Engineer: The target is a VRR-NUC domain-containing protein, possibly just one domain of it.

Target sequence: MARRAAKTDANQQELVEVMRSMGVSVEITSSAHDGMTDLVVGYGGITVLVEVKDGNKVPSKRKLTPAQVKFHGGFKGAITVIETVDQAINLVNEIRKVAAQVKTNWNMGAVAYA

Starting minibinder: NPMLKRIKAMKQEAKTGMSSSLGAHLYATALYALMVSARDAGEIDGFSDDEKAEFDKLLDEVYDVSKEKLKKLRAEQAAAQ

The two are predicted to dock like this:
């Protein structure tokens, strides 16, 4: 039986290290619960569940499982999938942009209402 | 109603005004969370029945934008492989 735990851990650790280096919180949420994502990423009041795909697996094994599809489709919070360092960087960049933009747009009228 | 106007504008930004599908997903999801929090905190208790119905409709639409953009992002990622 083929084990990919060491390779998966290495890919995941690289993504974790890159994202942490960009100043966001990353927690590994490895769990026995089917469908749960691998990581939780947080910054600026935005929390994202993050599934890490192992780019070294065959394409069919890089797909979301049925349990994961159900979880991603029904989860009432932010959730996404990343495979590469570029995708991890893009995730952090988007989190930072959105945190600022949502804050500004939601509070847009607060100063004017005195 | 200034809150409803703000929500409509933010929903439209996520739906059509953002170039990033990931960004739009995150933005719509954050808006969803703010709306749920505002309602649960009683901030819309003073709204008319029509305004409450519109708020609830907008909440569903914001959730749908979040999931639409998540699906679009997945399709973009698959096409880039």
């Amino acid at each position: 039986m083929a084990r990919r735990a060491a390779k998966t851990d290495a890919n995941q650790q690289e993504l974790v290290e890159v994202m942490r280096s960009m100043g966001v919180s990353v927690e590994i949420t490895s769990s026995a619960h089917d469908g749960m994502t691998d990581l939780v990423v947080g910054y600026g009041g935005i929390t994202v569940l993050v599934e890490v795909k192992d780019g070294n697996k065959v394409p069919s094994k890089r797909k979301l499982t049925p349990a994961q599809v159900k979880f991603h489709g029904g989860f009432k919070g932010a959730i996404t999938v990343i495979e590469t360092v570029d995708q991890a960087i893009n995730l952090v960049n988007e989190i930072r942009k959105v945190a600022a933009q949502v804050k500004t747009n939601w509070n847009m009228g607060a100063v004017a209402y005195a | 109603n200034p809150m409803l106007k703000r929500i409509k504008a933010m929903k439209q930004e996520a739906k059509t005004g953002m170039s990033s599908s990931l960004g739009a997903h995150l933005y719509a999801t954050a808006l969803y969370a703010l709306m749920v929090s505002a309602r649960d905190a009683g901030e819309i208790d003073g709204f008319s029945d029509d305004e409450k119905a519109e708020f609830d409709k907008l909440l569903d639409e914001v959730y749908d934008v979040s999931k639409e953009k998540l699906k679009k992002l997945r399709a973009e990622q698959a096409a880039a492989q």

Analyst: All structures and binding outcomes here come from computation rather than measurement.

Engineer: The first trial is Arg6→Ile + Met18→Phe + Ala30→Phe. Binder Arg6 contacts target Asn105 and Trp106, Met18 grazes target Val98 and Gln101, and Ala30 sits against target Val102. Do these mutations undermine binding?

Analyst: Yes, they are predicted to, and no reliable pose emerges. Phenylalanine may be too large for the space at 30, but the three effects can't be separated.

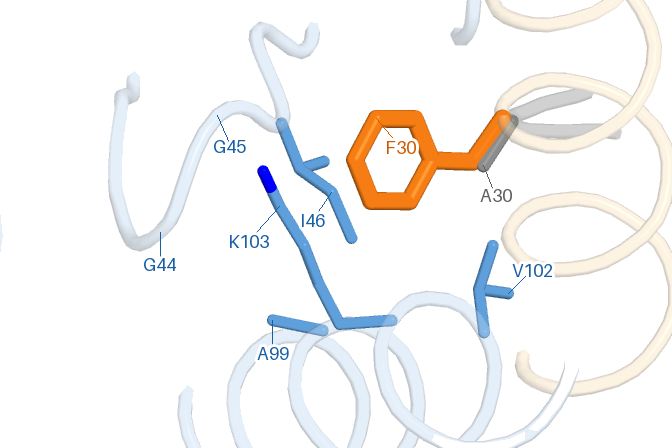
Ala30→Phe near target Ile46, Val102 and Lys103, with the old side chain gray, the new one orange and target residues blue. These views use one predicted model apiece and draw its polar contacts as dashes; some don't hold up in repeat predictions, and the text doesn't count them.

Engineer: Ser37, in the binder's second helix, makes no lasting target contact. Is binding lost with Ser37→Asn?

Analyst: No, predicted binding improves, and this becomes the working design. Asparagine makes no lasting contact either, so the interface doesn't explain the gain.

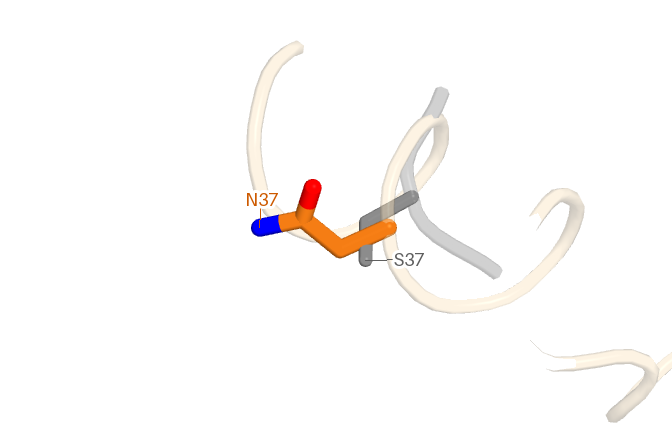
Ser37→Asn, with no target residue close enough to draw.

Engineer: Leu73, in the third helix, brushes target Thr80. Does Leu73→Gln outperform the working design?

Analyst: No, they perform alike in the predictions, so leucine stays. The glutamine hydrogen-bonds to Thr80, and binder Arg74 gains a salt bridge with target Glu83. Such exposed polar pairs may add little because water competes for them.

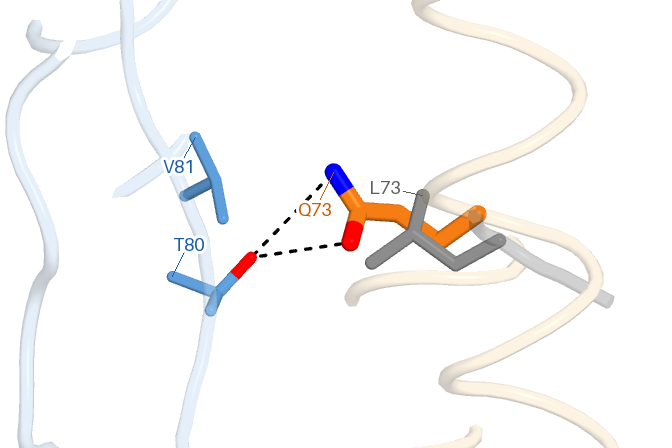
Leu73→Gln beside target Thr80 and Val81.

Engineer: Ala38, in the second helix, only grazes target Trp106. Does Ala38→Trp make a better or a worse binder?

Analyst: A much worse one, as modelled. The new ring rests on Trp106, but binder Arg6 loses its hydrogen bond to that residue's backbone, Ile7 loses its contact there, and Met10 leaves target Val102. The bulk probably displaces the first helix.

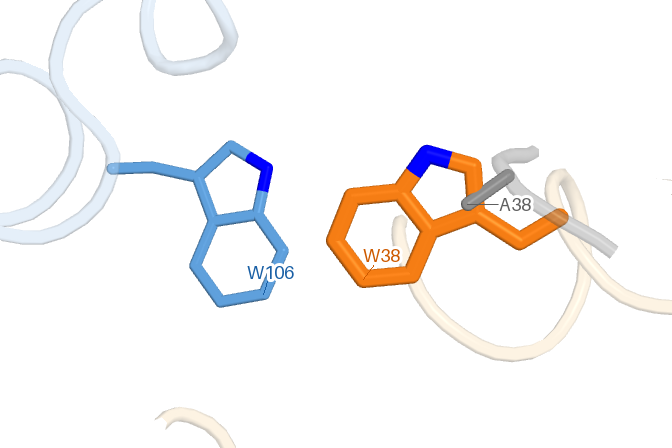
Ala38→Trp beside target Trp106.

Engineer: Next is Met10→Val + Gly23→Asn + Lys67→Tyr. Met10 covers target Val102, Asn105 and Trp106, Gly23 skims Glu94 and Val98, and Lys67 hydrogen-bonds to the backbone of target His72 and Phe75. Does this undermine the working design?

Analyst: Yes, severely in the prediction, and the pose shifts. Val10 keeps only Asn105, and Tyr67 holds nothing steadily. Asn23 hydrogen-bonds to Glu94 and meets Val98, but binder Leu22 and His25 lose contacts. Lysine's amine suits backbone carbonyls, so its removal may contribute.

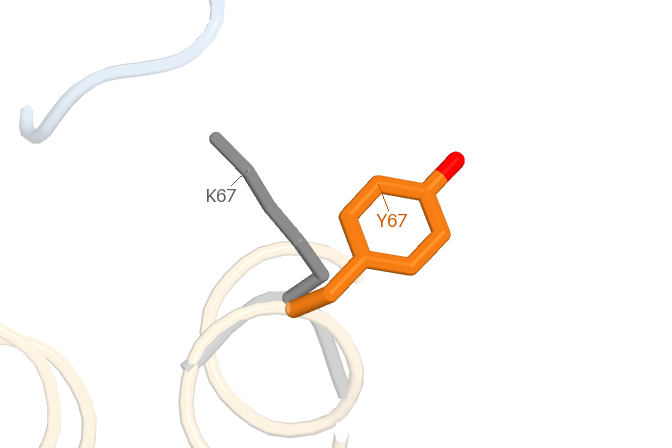
Lys67→Tyr, with the old binder laid onto the new pose and no target residue close enough to draw.

Engineer: Arg6 lies against target Trp106 and bonds to its backbone, Leu70 rests on target Ile79, and Gln81 brushes Arg62 and Glu83. Is binding lost with Arg6→Pro + Leu70→Phe + Gln81→Leu?

Analyst: Yes, predicted binding declines. Pro6 meets target Gly109 and Tyr113 instead, Phe70 adds His72, and Leu81 lies against Arg62 and Glu83. Proline can't donate arginine's hydrogen bond and tends to disrupt helices, which might outweigh the added packing.

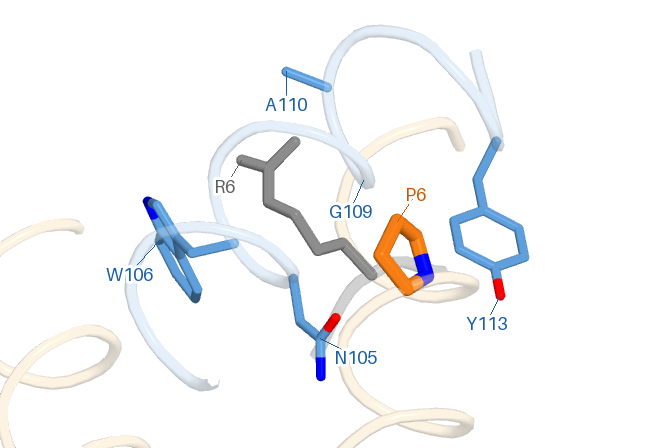
Arg6→Pro near target Trp106, Gly109 and Tyr113.

Engineer: Now Arg6→Met + Leu26→Tyr + Leu34→Thr. Arg6 and Leu34 both contact target Trp106, while Leu26 nestles among target Val48, Glu94, Ile95 and Val98. Does this variant outperform the working design?

Analyst: No, it is predicted to underperform badly, with no dependable pose. Tyrosine may overfill leucine's largely hydrophobic pocket, though the other mutations could also weaken the hold on Trp106.

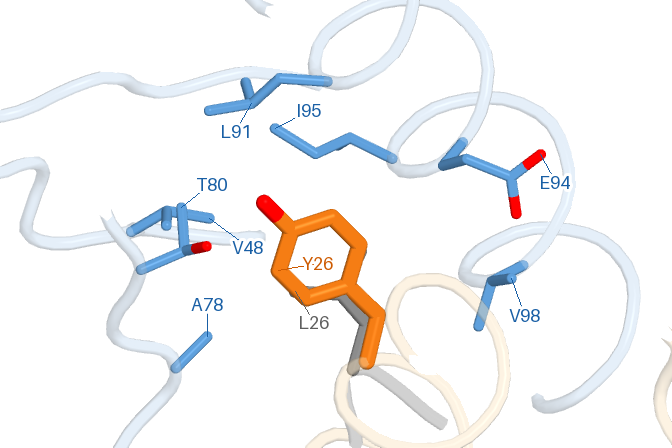
Leu26→Tyr among target Val48, Glu94, Ile95 and Val98.

Engineer: Thr29 sits against target Gly77 and Ala78, and Arg74 against target Leu64. Is Thr29→Ser + Arg74→Tyr better or worse?

Analyst: Neither; predicted binding stays comparable, and the pair isn't kept. Ser29 touches only Ala78. Tyr74 spreads over Leu64, His72, Thr80 and Val81 and hydrogen-bonds to His72. However, binder His25 loses Ala78 and Gln77 loses its bond to the Val81 backbone, so gains and losses may cancel.

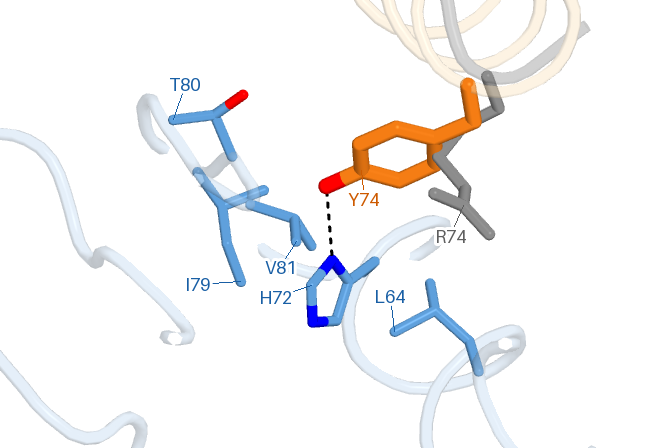
Arg74→Tyr among target Leu64, His72, Thr80 and Val81.

Engineer: Take Thr29→Ser + Tyr32→Asp + Arg74→Tyr. Thr29 and Arg74 start as before, and Tyr32 grazes target Lys76. Does this undermine the working design?

Analyst: No, it builds on it in the predictions, and all three are carried forward. Ser29 and Tyr74 repeat their contacts, and binder Leu70 gains target His72. Tyr32→Asp is the only difference from the previous trial, so it seems to tip the balance. Asp32 has no stable target partner, so its effect may be indirect.

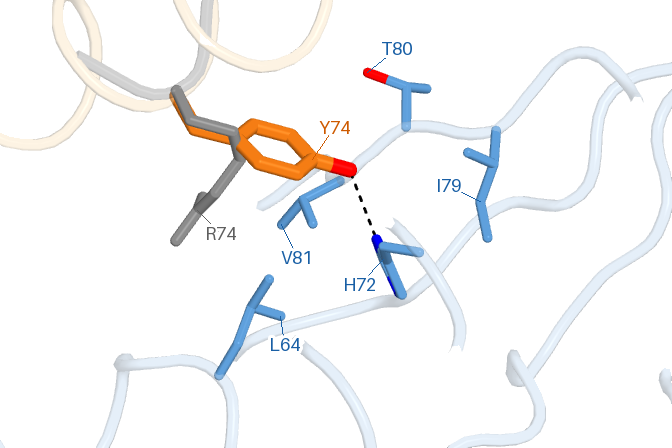
Arg74→Tyr near target Leu64, His72, Ile79 and Val81.

Engineer: Ala38 still only brushes target Trp106. Is binding lost with Ala38→Leu?

Analyst: Yes, modelled binding declines. Leucine reaches Trp106, but binder Leu31 loses that contact and Ala30 loses target Val102. Both larger residues tried at 38 cost existing contacts, suggesting there is little spare room.

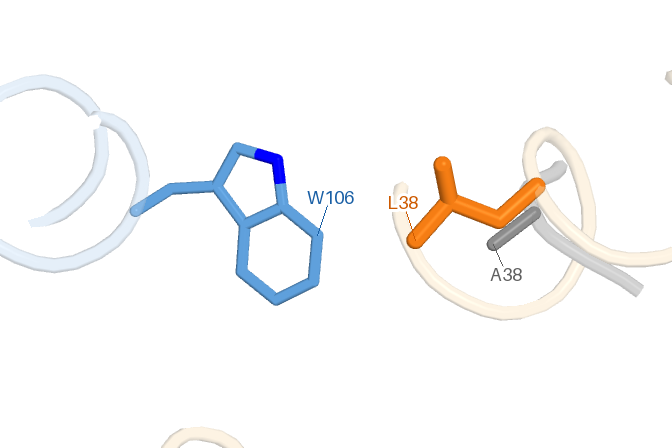
Ala38→Leu beside target Trp106.

Engineer: Asp32 has no steady hold on the target. Does Asp32→Leu outperform the working design?

Analyst: No, they are predicted to perform alike, and aspartate stays. Leucine skims target Lys76, while binder Leu70 loses His72 and Tyr74 loses Leu64. Negative charge seems unnecessary at 32, so the earlier gain may owe more to removing tyrosine.

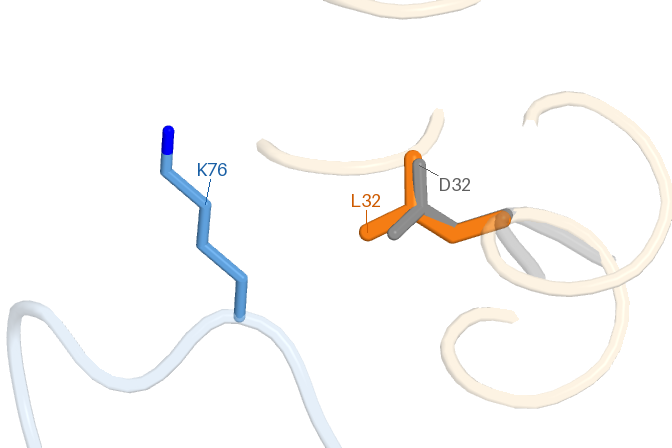
Asp32→Leu beside target Lys76.

Engineer: Met18 grazes target Val98 and Gln101, Leu26 fills the pocket by target Val48 and Ile95, and Leu34 contacts Trp106. Does Met18→Tyr + Leu26→Tyr + Leu34→Ile make a better or a worse binder?

Analyst: A far worse one by prediction, with no trustworthy pose. Crowding at 26 is again plausible, but both Tyr26 variants also put a beta-branched residue, less suited to helices, at 34.

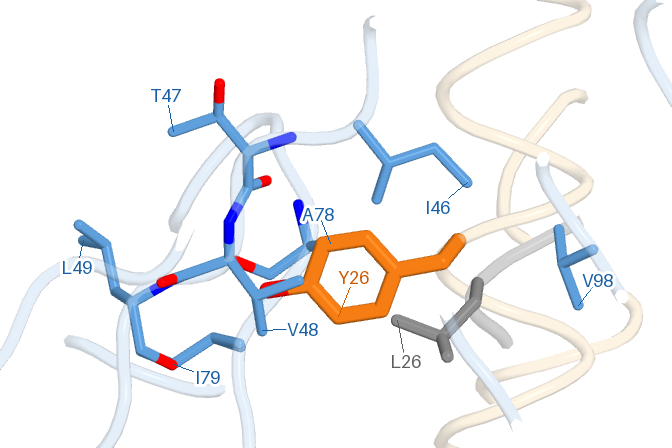
Leu26→Tyr near target Ile46, Val48 and Val98, with the variant laid onto the earlier design's pose.

Engineer: Next is Met18→Phe + Ala30→Arg + Leu73→Ile. Met18 skims target Val98 and Gln101, Ala30 sits against Val102, and Leu73 brushes Thr80. Does this undermine the working design?

Analyst: Yes, the predicted loss is large, and the binder can't be placed with confidence. A long, charged arginine probably fits poorly against Val102, although Phe18, also present in the first trial, could contribute.

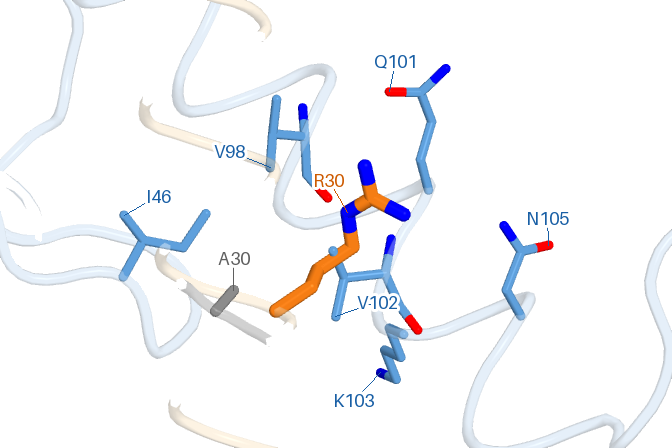
Ala30→Arg near target Ile46, Val98 and Val102, with the variant laid onto the earlier design's pose.

Engineer: Ser20, in a loop, grazes target Glu94, Ala30 meets Val102, and Met35 lies against Trp106. Is binding lost with Ser20→Thr + Ala30→Lys + Met35→Phe?

Analyst: Yes, predicted binding falls sharply, again without a reliable pose. Phenylalanine, arginine and lysine at 30 all accompany this result. That suggests a tight space, though none appears as a single mutation.

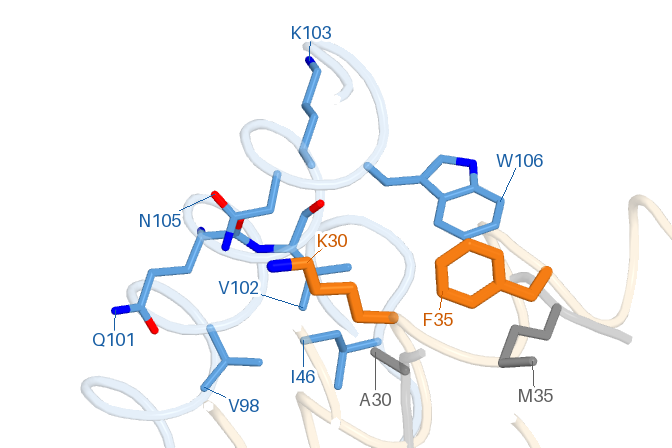
Ala30→Lys + Met35→Phe near target Val102 and Trp106, with the variant laid onto the earlier design's pose.

Engineer: Tyr74 covers target Leu64, His72, Thr80 and Val81, with a hydrogen bond to His72. Does Tyr74→Met outperform the working design?

Analyst: No, their computed binding is similar, and tyrosine stays. Methionine only brushes Leu64, but binder Gln77 regains its bond to the Val81 backbone. That may compensate, and the ring's broad contact appears dispensable.

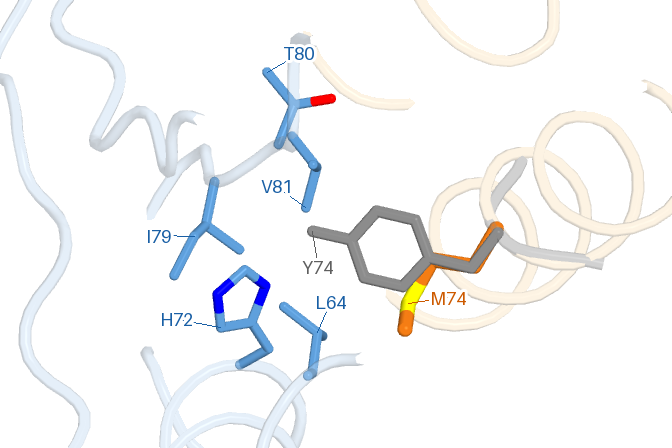
Tyr74→Met near target Leu64, His72, Thr80 and Val81.

Engineer: Tyr27 lies along target Val98, Gln101 and Val102 and hydrogen-bonds to Asn105, while Ser29 touches target Ala78. Is Tyr27→Asn + Ser29→Gly better or worse?

Analyst: Much worse, as predicted binding goes. Asn27 keeps the two valines but loses Gln101 and Asn105, and Gly29 has no lasting contact. Asparagine is probably too short to span this target helix, and glycine may loosen the binder's own.

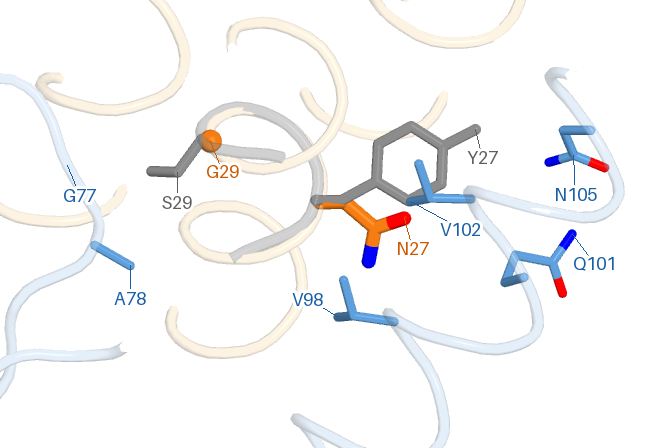
Tyr27→Asn + Ser29→Gly near target Ala78, Val98, Val102 and Asn105.

Engineer: Ala33 and Val36, in the second helix, have no steady target contacts. Does Ala33→His + Val36→Glu undermine the working design?

Analyst: No, it is predicted to improve on it, and both mutations join the working design. Neither new residue holds the target, so contacts don't explain the gain. An effect on the binder's own fold or surface is possible.

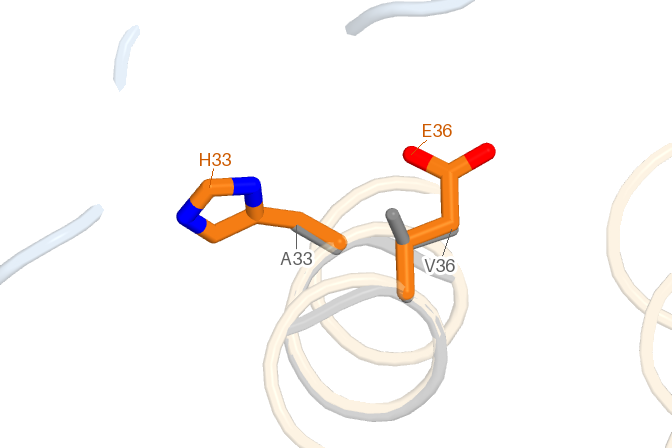
Ala33→His + Val36→Glu, with no target residue close enough to draw.

Engineer: Leu22 rests against target Thr80, Leu91 and Glu94. His25 contacts target Ala78 and Ile79 and hydrogen-bonds to the Ile79 backbone. Is binding lost with Leu22→Ser + His25→Glu?

Analyst: Yes, predicted binding drops steeply. Ser22 just grazes Thr80, Glu25 holds nothing steadily, and third-helix contacts rearrange. Serine likely leaves the hydrophobic patch uncovered, while a carboxylate can't replace histidine as a hydrogen-bond donor. Either could drive the loss.

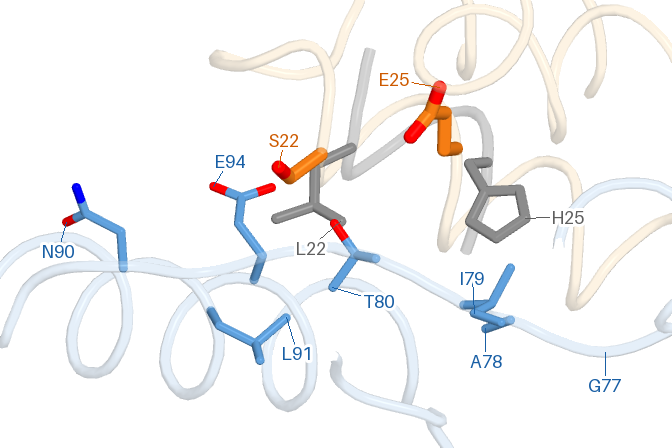
Leu22→Ser + His25→Glu near target Ile79, Thr80, Leu91 and Glu94.

Engineer: Which design is best overall?

Analyst: The one carrying Thr29→Ser + Tyr32→Asp + Ala33→His + Val36→Glu + Ser37→Asn + Arg74→Tyr. It is predicted to bind far better than the start, with a confidently modelled interface.

Final sequence: NPMLKRIKAMKQEAKTGMSSSLGAHLYASALDHLMENARDAGEIDGFSDDEKAEFDKLLDEVYDVSKEKLKKLYAEQAAAQ

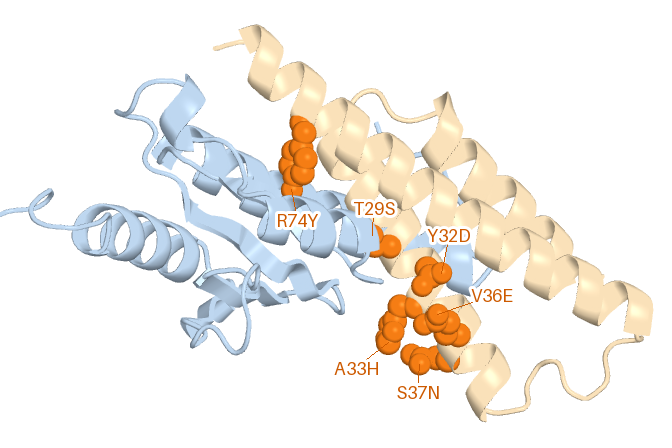
The final complex, with the target pale blue, the binder pale orange and side chains that differ from the start as orange spheres.

Engineer: What does this target want from a binder?

Analyst: The predictions favor keeping a close-fitting, mostly hydrophobic core on the binder's second helix. That means Leu22 against target Leu91, Leu26 between Val48, Ile95 and Val98, a long aromatic Tyr27 reaching Asn105, and a small Ala30 against Val102. Binder Arg6, Ile7, Met10, Leu31, Leu34 and Met35 gather around target Trp106. They also favor hydrogen-bond donors facing the target's backbone, with His25 at Ile79 and Lys67 at His72 and Phe75. Most of these preferences are inferred from contacts and combined mutations.

Binder positions 73 and 74 tolerate some variety, and extra contacts there bring no clear predicted benefit alone. The modelled gains instead accompany polar residues at 32, 33, 36 and 37, which make no steady target contact. The predictions favor avoiding bulk at 38, probably also at 26 and 30, and any mutations that strip away the packing and hydrogen bonds at 22, 25 and 27.